# A nanobody at an arginine-bearing helix of a putative endonuclease

An arginine stands at the end of a helix in a putative endonuclease from Gammaproteobacteria, offering a charged tip for hydrogen bonds and a long stem for packing. The binder that meets it is a 117-residue nanobody.

Target sequence, possibly a single domain: MEKEAACQWHLYVIEMANGALYTGITTDVERRLAEHRAGRGAKALRGKGPLQLVYQQAVGDRGEALRLEAGVKRLSAQGKRRWMAERRVKA

Starting nanobody: QVQLVESGGGLVQAGDSLRLSCAASGRLSGLFVMGWFRQAPGKERERVASIIWSDGSTDYADSVKGRFTISRDNAKRTLYLQMNTLKPEDTAVYYCAAIFYTNTRYWGQGTQVTVSS

Backbone model:
Amino acid sequence: MEKEAACQWHLYVIEMANGALYTGITTDVERRLAEHRAGRGAKALRGKGPLQLVYQQAVGDRGEALRLEAGVKRLSAQGKRRWMAERRVKA
Amino acid sequence: QVQLVESGGGLVQAGDSLRLSCAASGRLSGLFVMGWFRQAPGKERERVASIIWSDGSTDYADSVKGRFTISRDNAKRTLYLQMNTLKPEDTAVYYCAAIFYTNTRYWGQGTQVTVSS
């Protein structure tokens, strides 16, 4: 169960073996990634390994993270990569 | 570890062209974006152009659109910036940057471009 009150929420993006992107939120990216790799995470990621973490950012509270997740999930894979690139290339 | 070495800078006249090169060495696994940045005296560093390494899509600062072209040669591990119709306001140190999916960033030492009127 995710710790809500004591931890900052993060948005993360995982690349699957076929290049597809999965967007999620969690309070602990490292733990959640391990769950996904072990097959105990999202059904969409089962059998899709190797899984590579390709993005994470701190967001804030759960509500903020949910809103950001919803926005990012609407993007195509190329749109997600452009969105991530814009956030990475700031000086 | 990644090392970036810029070259191609120099002193030119307004209206001239220059081509900058950035040679990348080391482990590039996980490379996400490469770009050119510049810093003029007394100003903050600004992004000039960037390229997403996987698909080659590009983006440019408004001030250089139509004049500058970023490109790459994957086999040579080299990033280029073709700078046409140079103006005195393009005078700056130009830096190559490599940005990994992990958000690790590498910078070159920079190459000076000076455009006289």

Every structure here is computed, and each verdict rests on a prediction about the interface, with no affinity measured. Numbering runs sequentially along each chain, not by an antibody scheme. Residues belong to the binder unless assigned to the target.

At the start, CDR1 and CDR2 lie against the target's helix, framework residues cover the tail beyond it, and CDR3 meets the arginine, target R88. Each design is made from, and compared with, the best so far, called the working design.

## 1. Positions 58 and 103

The changes are T to D at position 58 in CDR2 and N to Q at position 103 in CDR3. T58 grazes target R82, while N103 packs against target R88 and hydrogen-bonds to it.

The variant's predicted binding outperforms the start, and it becomes the working design. D58 makes a backbone hydrogen bond with target R82. Q103 still packs on target R88, though the bonds to that arginine from position 103 and Y101's backbone disappear. An acid may suit this arginine-rich helix, but neither change is tested alone.

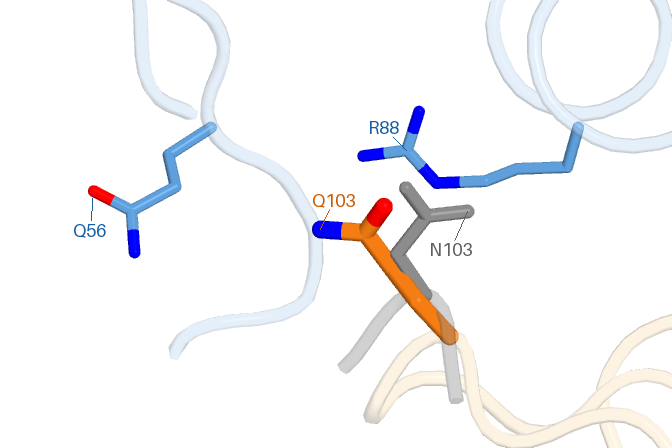
N to Q at position 103 near target Q56 and R88, with the old side chain gray, the new one orange and target residues blue. Only one of the repeated predictions is pictured each time, with dashes for its possible hydrogen bonds; the text counts only contacts that most of the models share.

## 2. Position 55

The change is D to E at position 55 in CDR2, where the aspartate only brushes target Q78.

Predicted binding falls sharply, and D55 stays. The variant has no reliable placement on the target. Since the charge is unchanged, the extra length may be at fault, though so faint a contact does not explain the loss.

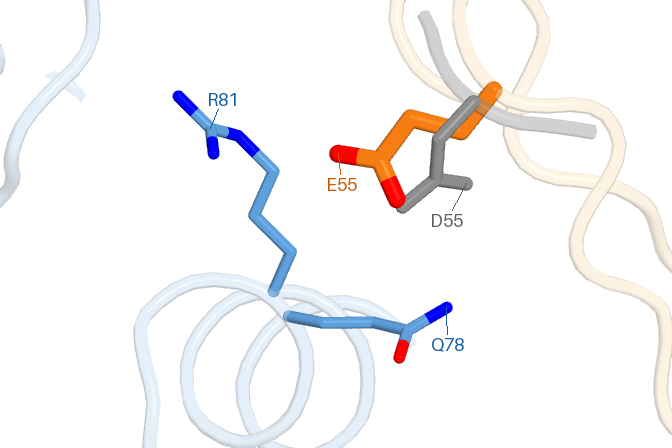
D to E at position 55, overlaid on the earlier pose near target Q78 and R81.

## 3. Positions 55 and 101

D to E at position 55, beside target Q78, now comes with Y to I at position 101. Y101, in CDR3, rests on V54 in a target strand.

All told, the variant is expected to bind far more weakly and is set aside. No trustworthy pose emerges. E55 does as much alone, so the effect of removing the aromatic ring cannot be read.

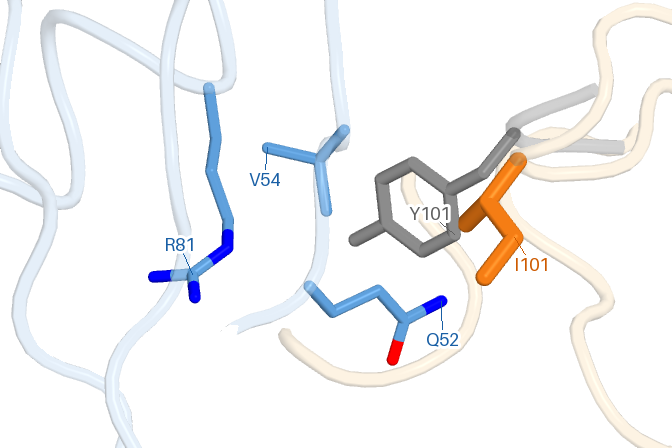
Y to I at position 101, overlaid on the earlier pose near target Q52, V54 and R81.

## 4. Positions 99, 101 and 105

CDR3 takes I to L at position 99, Y to M at position 101 and R to K at position 105. I99 packs against target R88 and V89, and Y101 against target V54. R105 hydrogen-bonds to the backbone of target R88 and K90.

With these changes, the binder likely ranks far below the working design, which stands. Its placement is uncertain. The changes broadly preserve hydrophobicity and charge, so shape may matter, but none can be singled out.

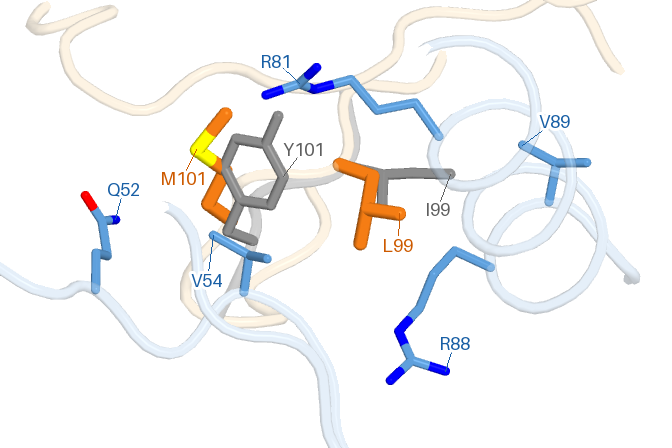
Y to M at position 101 and I to L at position 99, overlaid on the earlier pose near target V54, R88 and V89.

## 5. Position 99

The change is I to V at position 99, which lies against target R88 and V89.

Against the working design, the variant loses heavily on predicted affinity, so I99 remains. No dependable complex is found. Valine is just one carbon smaller, suggesting that isoleucine's full shape is needed to fill this nonpolar contact.

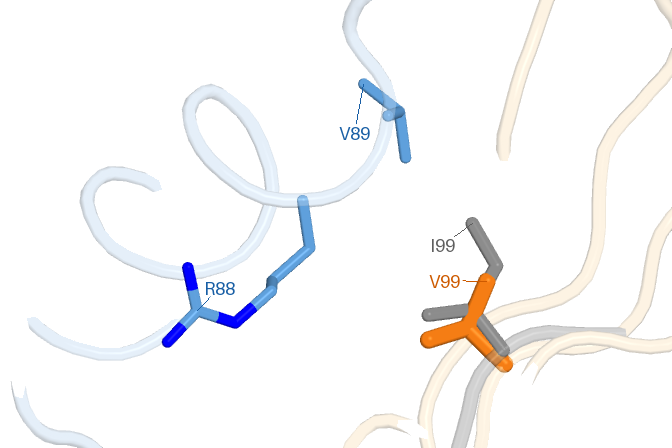
I to V at position 99, overlaid on the earlier pose beside target R88 and V89.

## 6. Positions 55, 101 and 105

This design combines D to Q at position 55, Y to S at position 101 and R to K at position 105. The old residues respectively skim target Q78, cover target V54 and bond to the backbone of target R88 and K90.

It behaves in the model as a severely compromised binder and is dropped. Without a credible pose, the lost acid, ring and guanidinium group all remain possible causes.

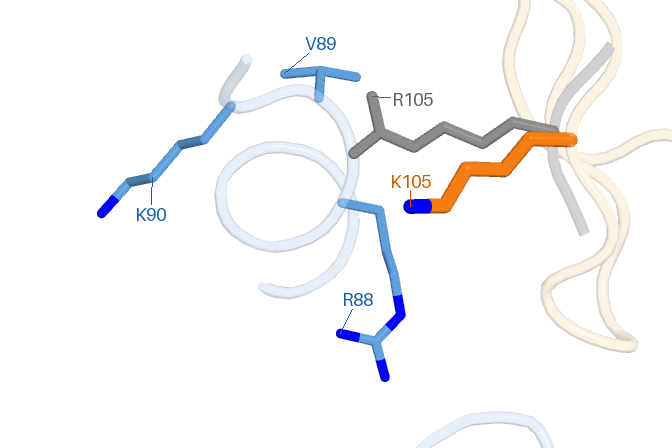
R to K at position 105, overlaid on the earlier pose near target R88, V89 and K90.

## 7. Positions 55 and 57

CDR2 takes D to P at position 55 and S to T at position 57. Both old residues lightly touch target Q78, and S57 also reaches target R82.

Predicted binding underperforms the working design, and neither change is kept. P55 has no lasting contact, while T57 keeps serine's faint ones. Proline's rigidity or threonine's branching may disfavor the loop's shape, but the contacts do not settle it.

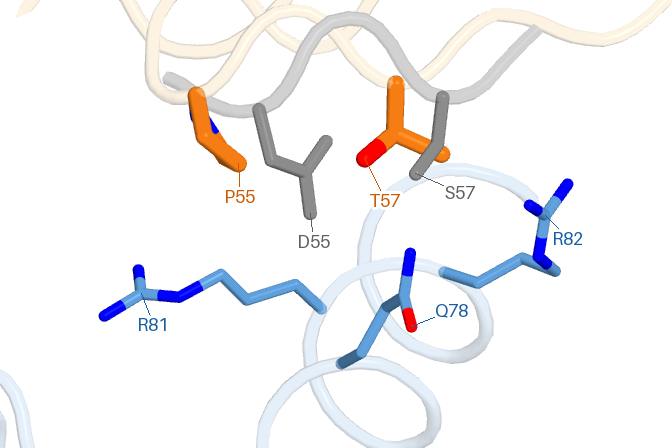
S to T at position 57 and D to P at position 55, near target Q78, R81 and R82.

## 8. Positions 32, 54 and 103

The changes are F to W at position 32, S to Q at position 54 and Q to K at position 103. F32, in CDR1, sits against target M84, A85 and R88. S54, in CDR2, grazes target R81, and Q103 leans on target R88.

Computed binding drops steeply, and the design is discarded. Its pose is unresolved. Tryptophan could crowd the helix, or lysine could repel target R88, but these possibilities cannot be separated.

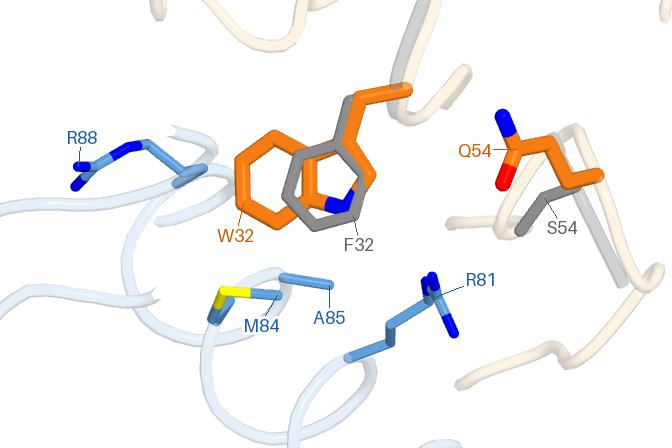
F to W at position 32 and S to Q at position 54, overlaid on the earlier pose near target R81, M84, A85 and R88.

## 9. Position 54

The change is S to Y at position 54, where the small serine scarcely reaches target R81.

Overall, the variant is predicted to bind more strongly and becomes the working design. Y54 packs against target R81 and G19, a strand residue. Glycine leaves room for a ring, and arginine offers it a broad surface. This added packing probably outweighs the loss of V33's contact with target A85.

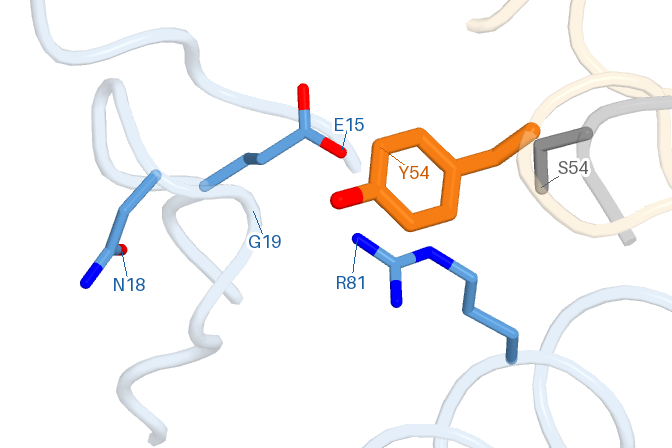
S to Y at position 54, among target E15, N18, G19 and R81.

## 10. Positions 54, 99 and 105

The changes are Y to D at position 54, I to V at position 99 and R to L at position 105. Y54 covers target G19 and R81, I99 now packs only on target V89, and R105 bonds to the backbone of target R88 and K90.

The binder likely ranks well below the working design, by a large margin, and is not kept. No convincing pose appears. V99 is already costly alone in design 5, and leucine's side chain cannot donate hydrogen bonds, so several causes are plausible.

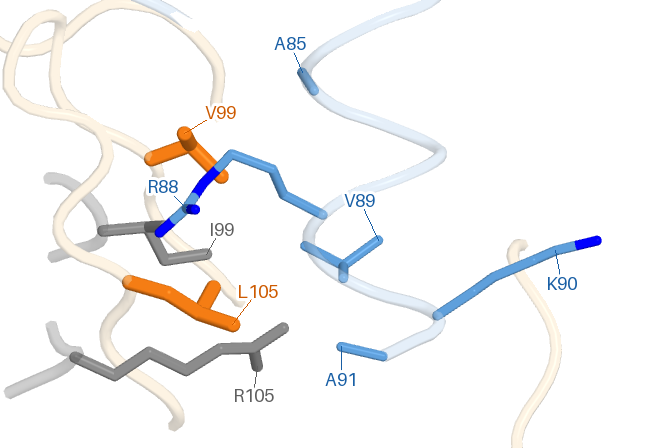
R to L at position 105 and I to V at position 99, near target R88, V89 and K90.

## 11. Position 105

R to K at position 105 is tried alone. The arginine bonds to the backbone of both target R88 and K90.

The variant loses to the working design on predicted affinity, and R105 is retained. K105 holds the bond to target K90 but not to target R88. Arginine's forked tip probably spans backbone carbonyls that lysine's compact amine cannot reach together.

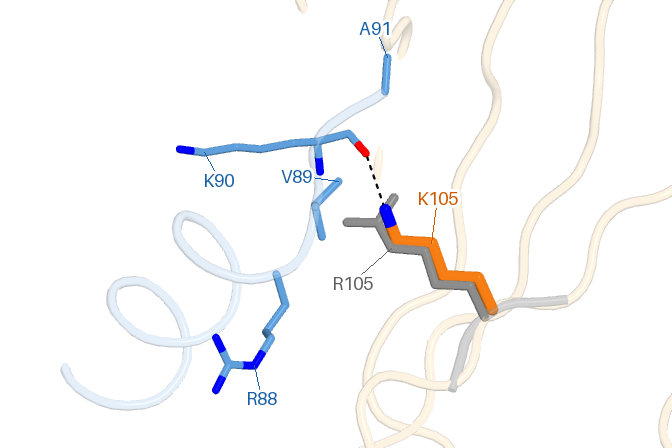
R to K at position 105, beside target R88, V89, K90 and A91.

## 12. Positions 101 and 105

The changes are Y to Q at position 101, which rests on target V54, and R to Y at position 105, which bonds to the backbone of target R88 and K90.

The variant is modelled as a much poorer binder and goes no further. It cannot be placed with confidence. Less nonpolar surface at position 101, loss of the charged donor at position 105, or both may be responsible.

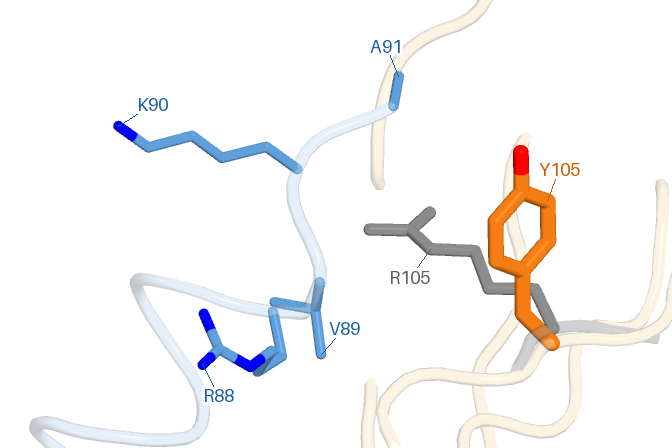
R to Y at position 105, overlaid on the earlier pose near target R88, V89 and K90.

## 13. Positions 54 and 103

Y to S at position 54 and Q to N at position 103 restore starting residues. Y54 lies against target G19 and R81, and Q103 against target R88.

Predicted binding falls far short of the working design, which is unchanged. S54 merely grazes target R81, N103 packs on target R88, and V33 regains target A85. Losing the ring probably accounts for part of the drop, as design 9 suggests, and the shorter amide may add to it.

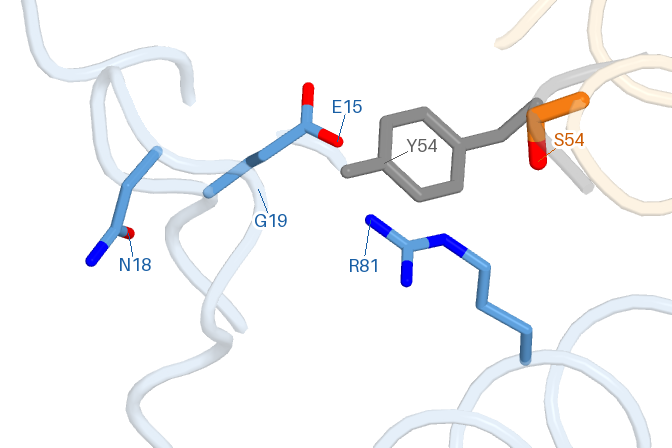
Y to S at position 54, near target E15, N18, G19 and R81.

## 14. Position 55

The change is D to Y at position 55, which now brushes target Q78 and R81.

Expected binding goes down greatly, so D55 stays. No reliable pose is obtained. With glutamate, glutamine and proline also appearing only in poorer designs, a short acid may best support this loop beside the basic helix. The sparse contacts leave that unproven.

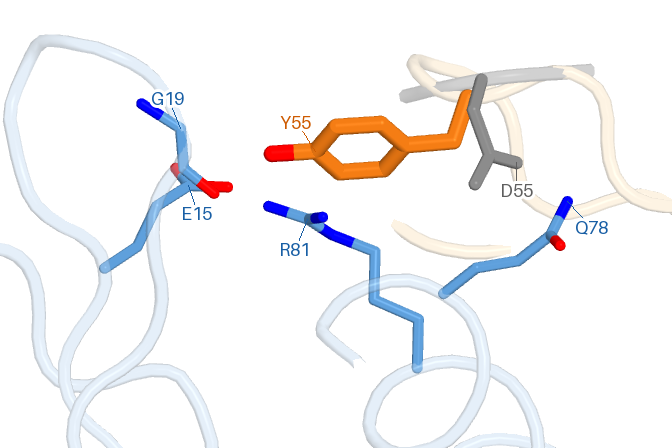
D to Y at position 55, overlaid on the earlier pose near target E15, G19, Q78 and R81.

## 15. Positions 54, 99 and 101

The changes are Y to R at position 54, I to D at position 99 and Y to R at position 101. The old residues pack, in turn, on target G19 and R81, on target V89, and on target V54.

Taken together, the variant is predicted to bind far more weakly and is set aside. Its placement is doubtful. Charges at these packing sites would probably be costly to bury, though their individual effects are unknown.

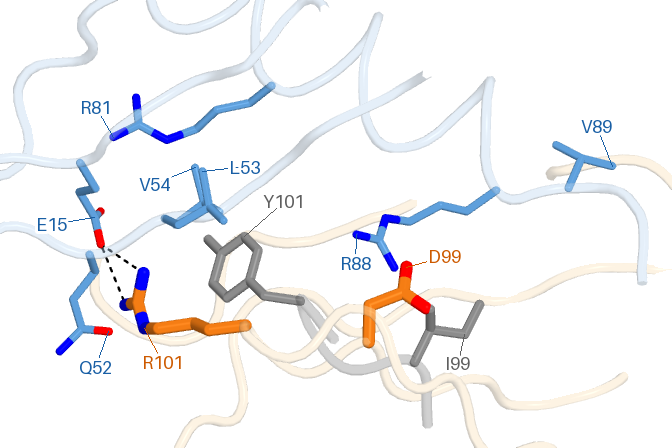
Y to R at position 101 and I to D at position 99, overlaid on the earlier pose near target V54, R88 and V89.

## 16. Positions 29, 57 and 105

The changes are S to Y at position 29, S to G at position 57 and R to K at position 105. S29, in CDR1, makes no consistent contact. S57 skims target Q78 and R82, and R105 bonds to the backbone of target R88 and K90.

The binder likely ranks above the working design, and all these changes are kept. Y29 just reaches target Q52, G57 brushes target R82, and K105 bonds only to target K90. Since lysine alone is unfavorable in design 11, the gain presumably involves Y29, G57 or the combination. Their light contacts do not explain it.

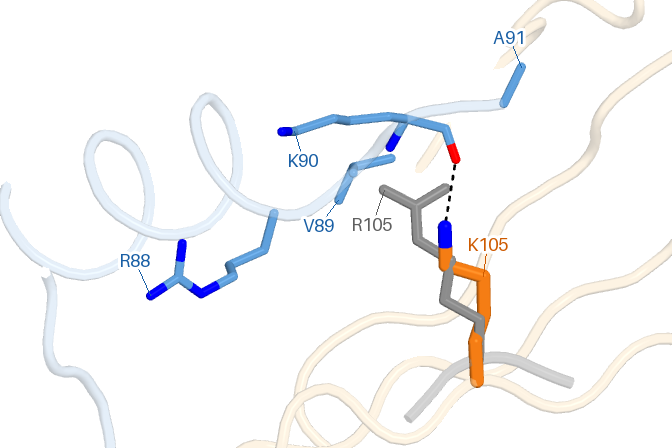
R to K at position 105, near target R88, V89, K90 and A91.

## What the target asks of a binder

Design 16 is the best overall, with a confidently modelled interface and predicted binding far better than the start. It carries Y29, Y54, G57, D58, Q103 and K105.

Final sequence: QVQLVESGGGLVQAGDSLRLSCAASGRLYGLFVMGWFRQAPGKERERVASIIWYDGGDDYADSVKGRFTISRDNAKRTLYLQMNTLKPEDTAVYYCAAIFYTQTKYWGQGTQVTVSS

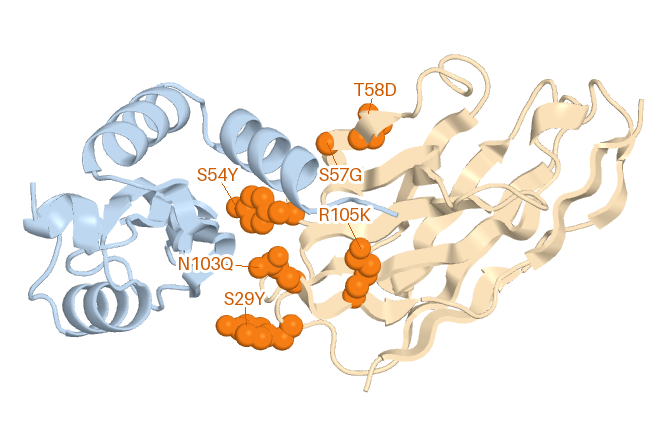
The final complex, with the target pale blue, the binder pale orange and side chains that differ from the start as orange spheres.

The predictions favor nonpolar and aromatic packing along the target's helix and tail. The clearest preferences are tyrosine at position 54, against target G19 and R81, and isoleucine at position 99, against target V89. F32 covers target M84, A85 and R88, and Y101 covers target V54, though neither is changed alone. In untested supporting roles, I52 lies along the helix, V33 and R47 meet target V89, and F37 meets target K90 and A91.

Hydrogen bonds complete the fit. D58 makes a backbone bond with target R82, and Q103 both packs against and bonds to target R88 in the final model. Position 105 suits a long, positive donor to the target's backbone, with arginine preferred in the direct comparison even though the best design carries lysine.

The predictions argue against replacing D55, shortening I99, or putting charges at the packing positions 54, 99 and 101 together. Even a conservative change at a lightly touching residue can be costly on this target.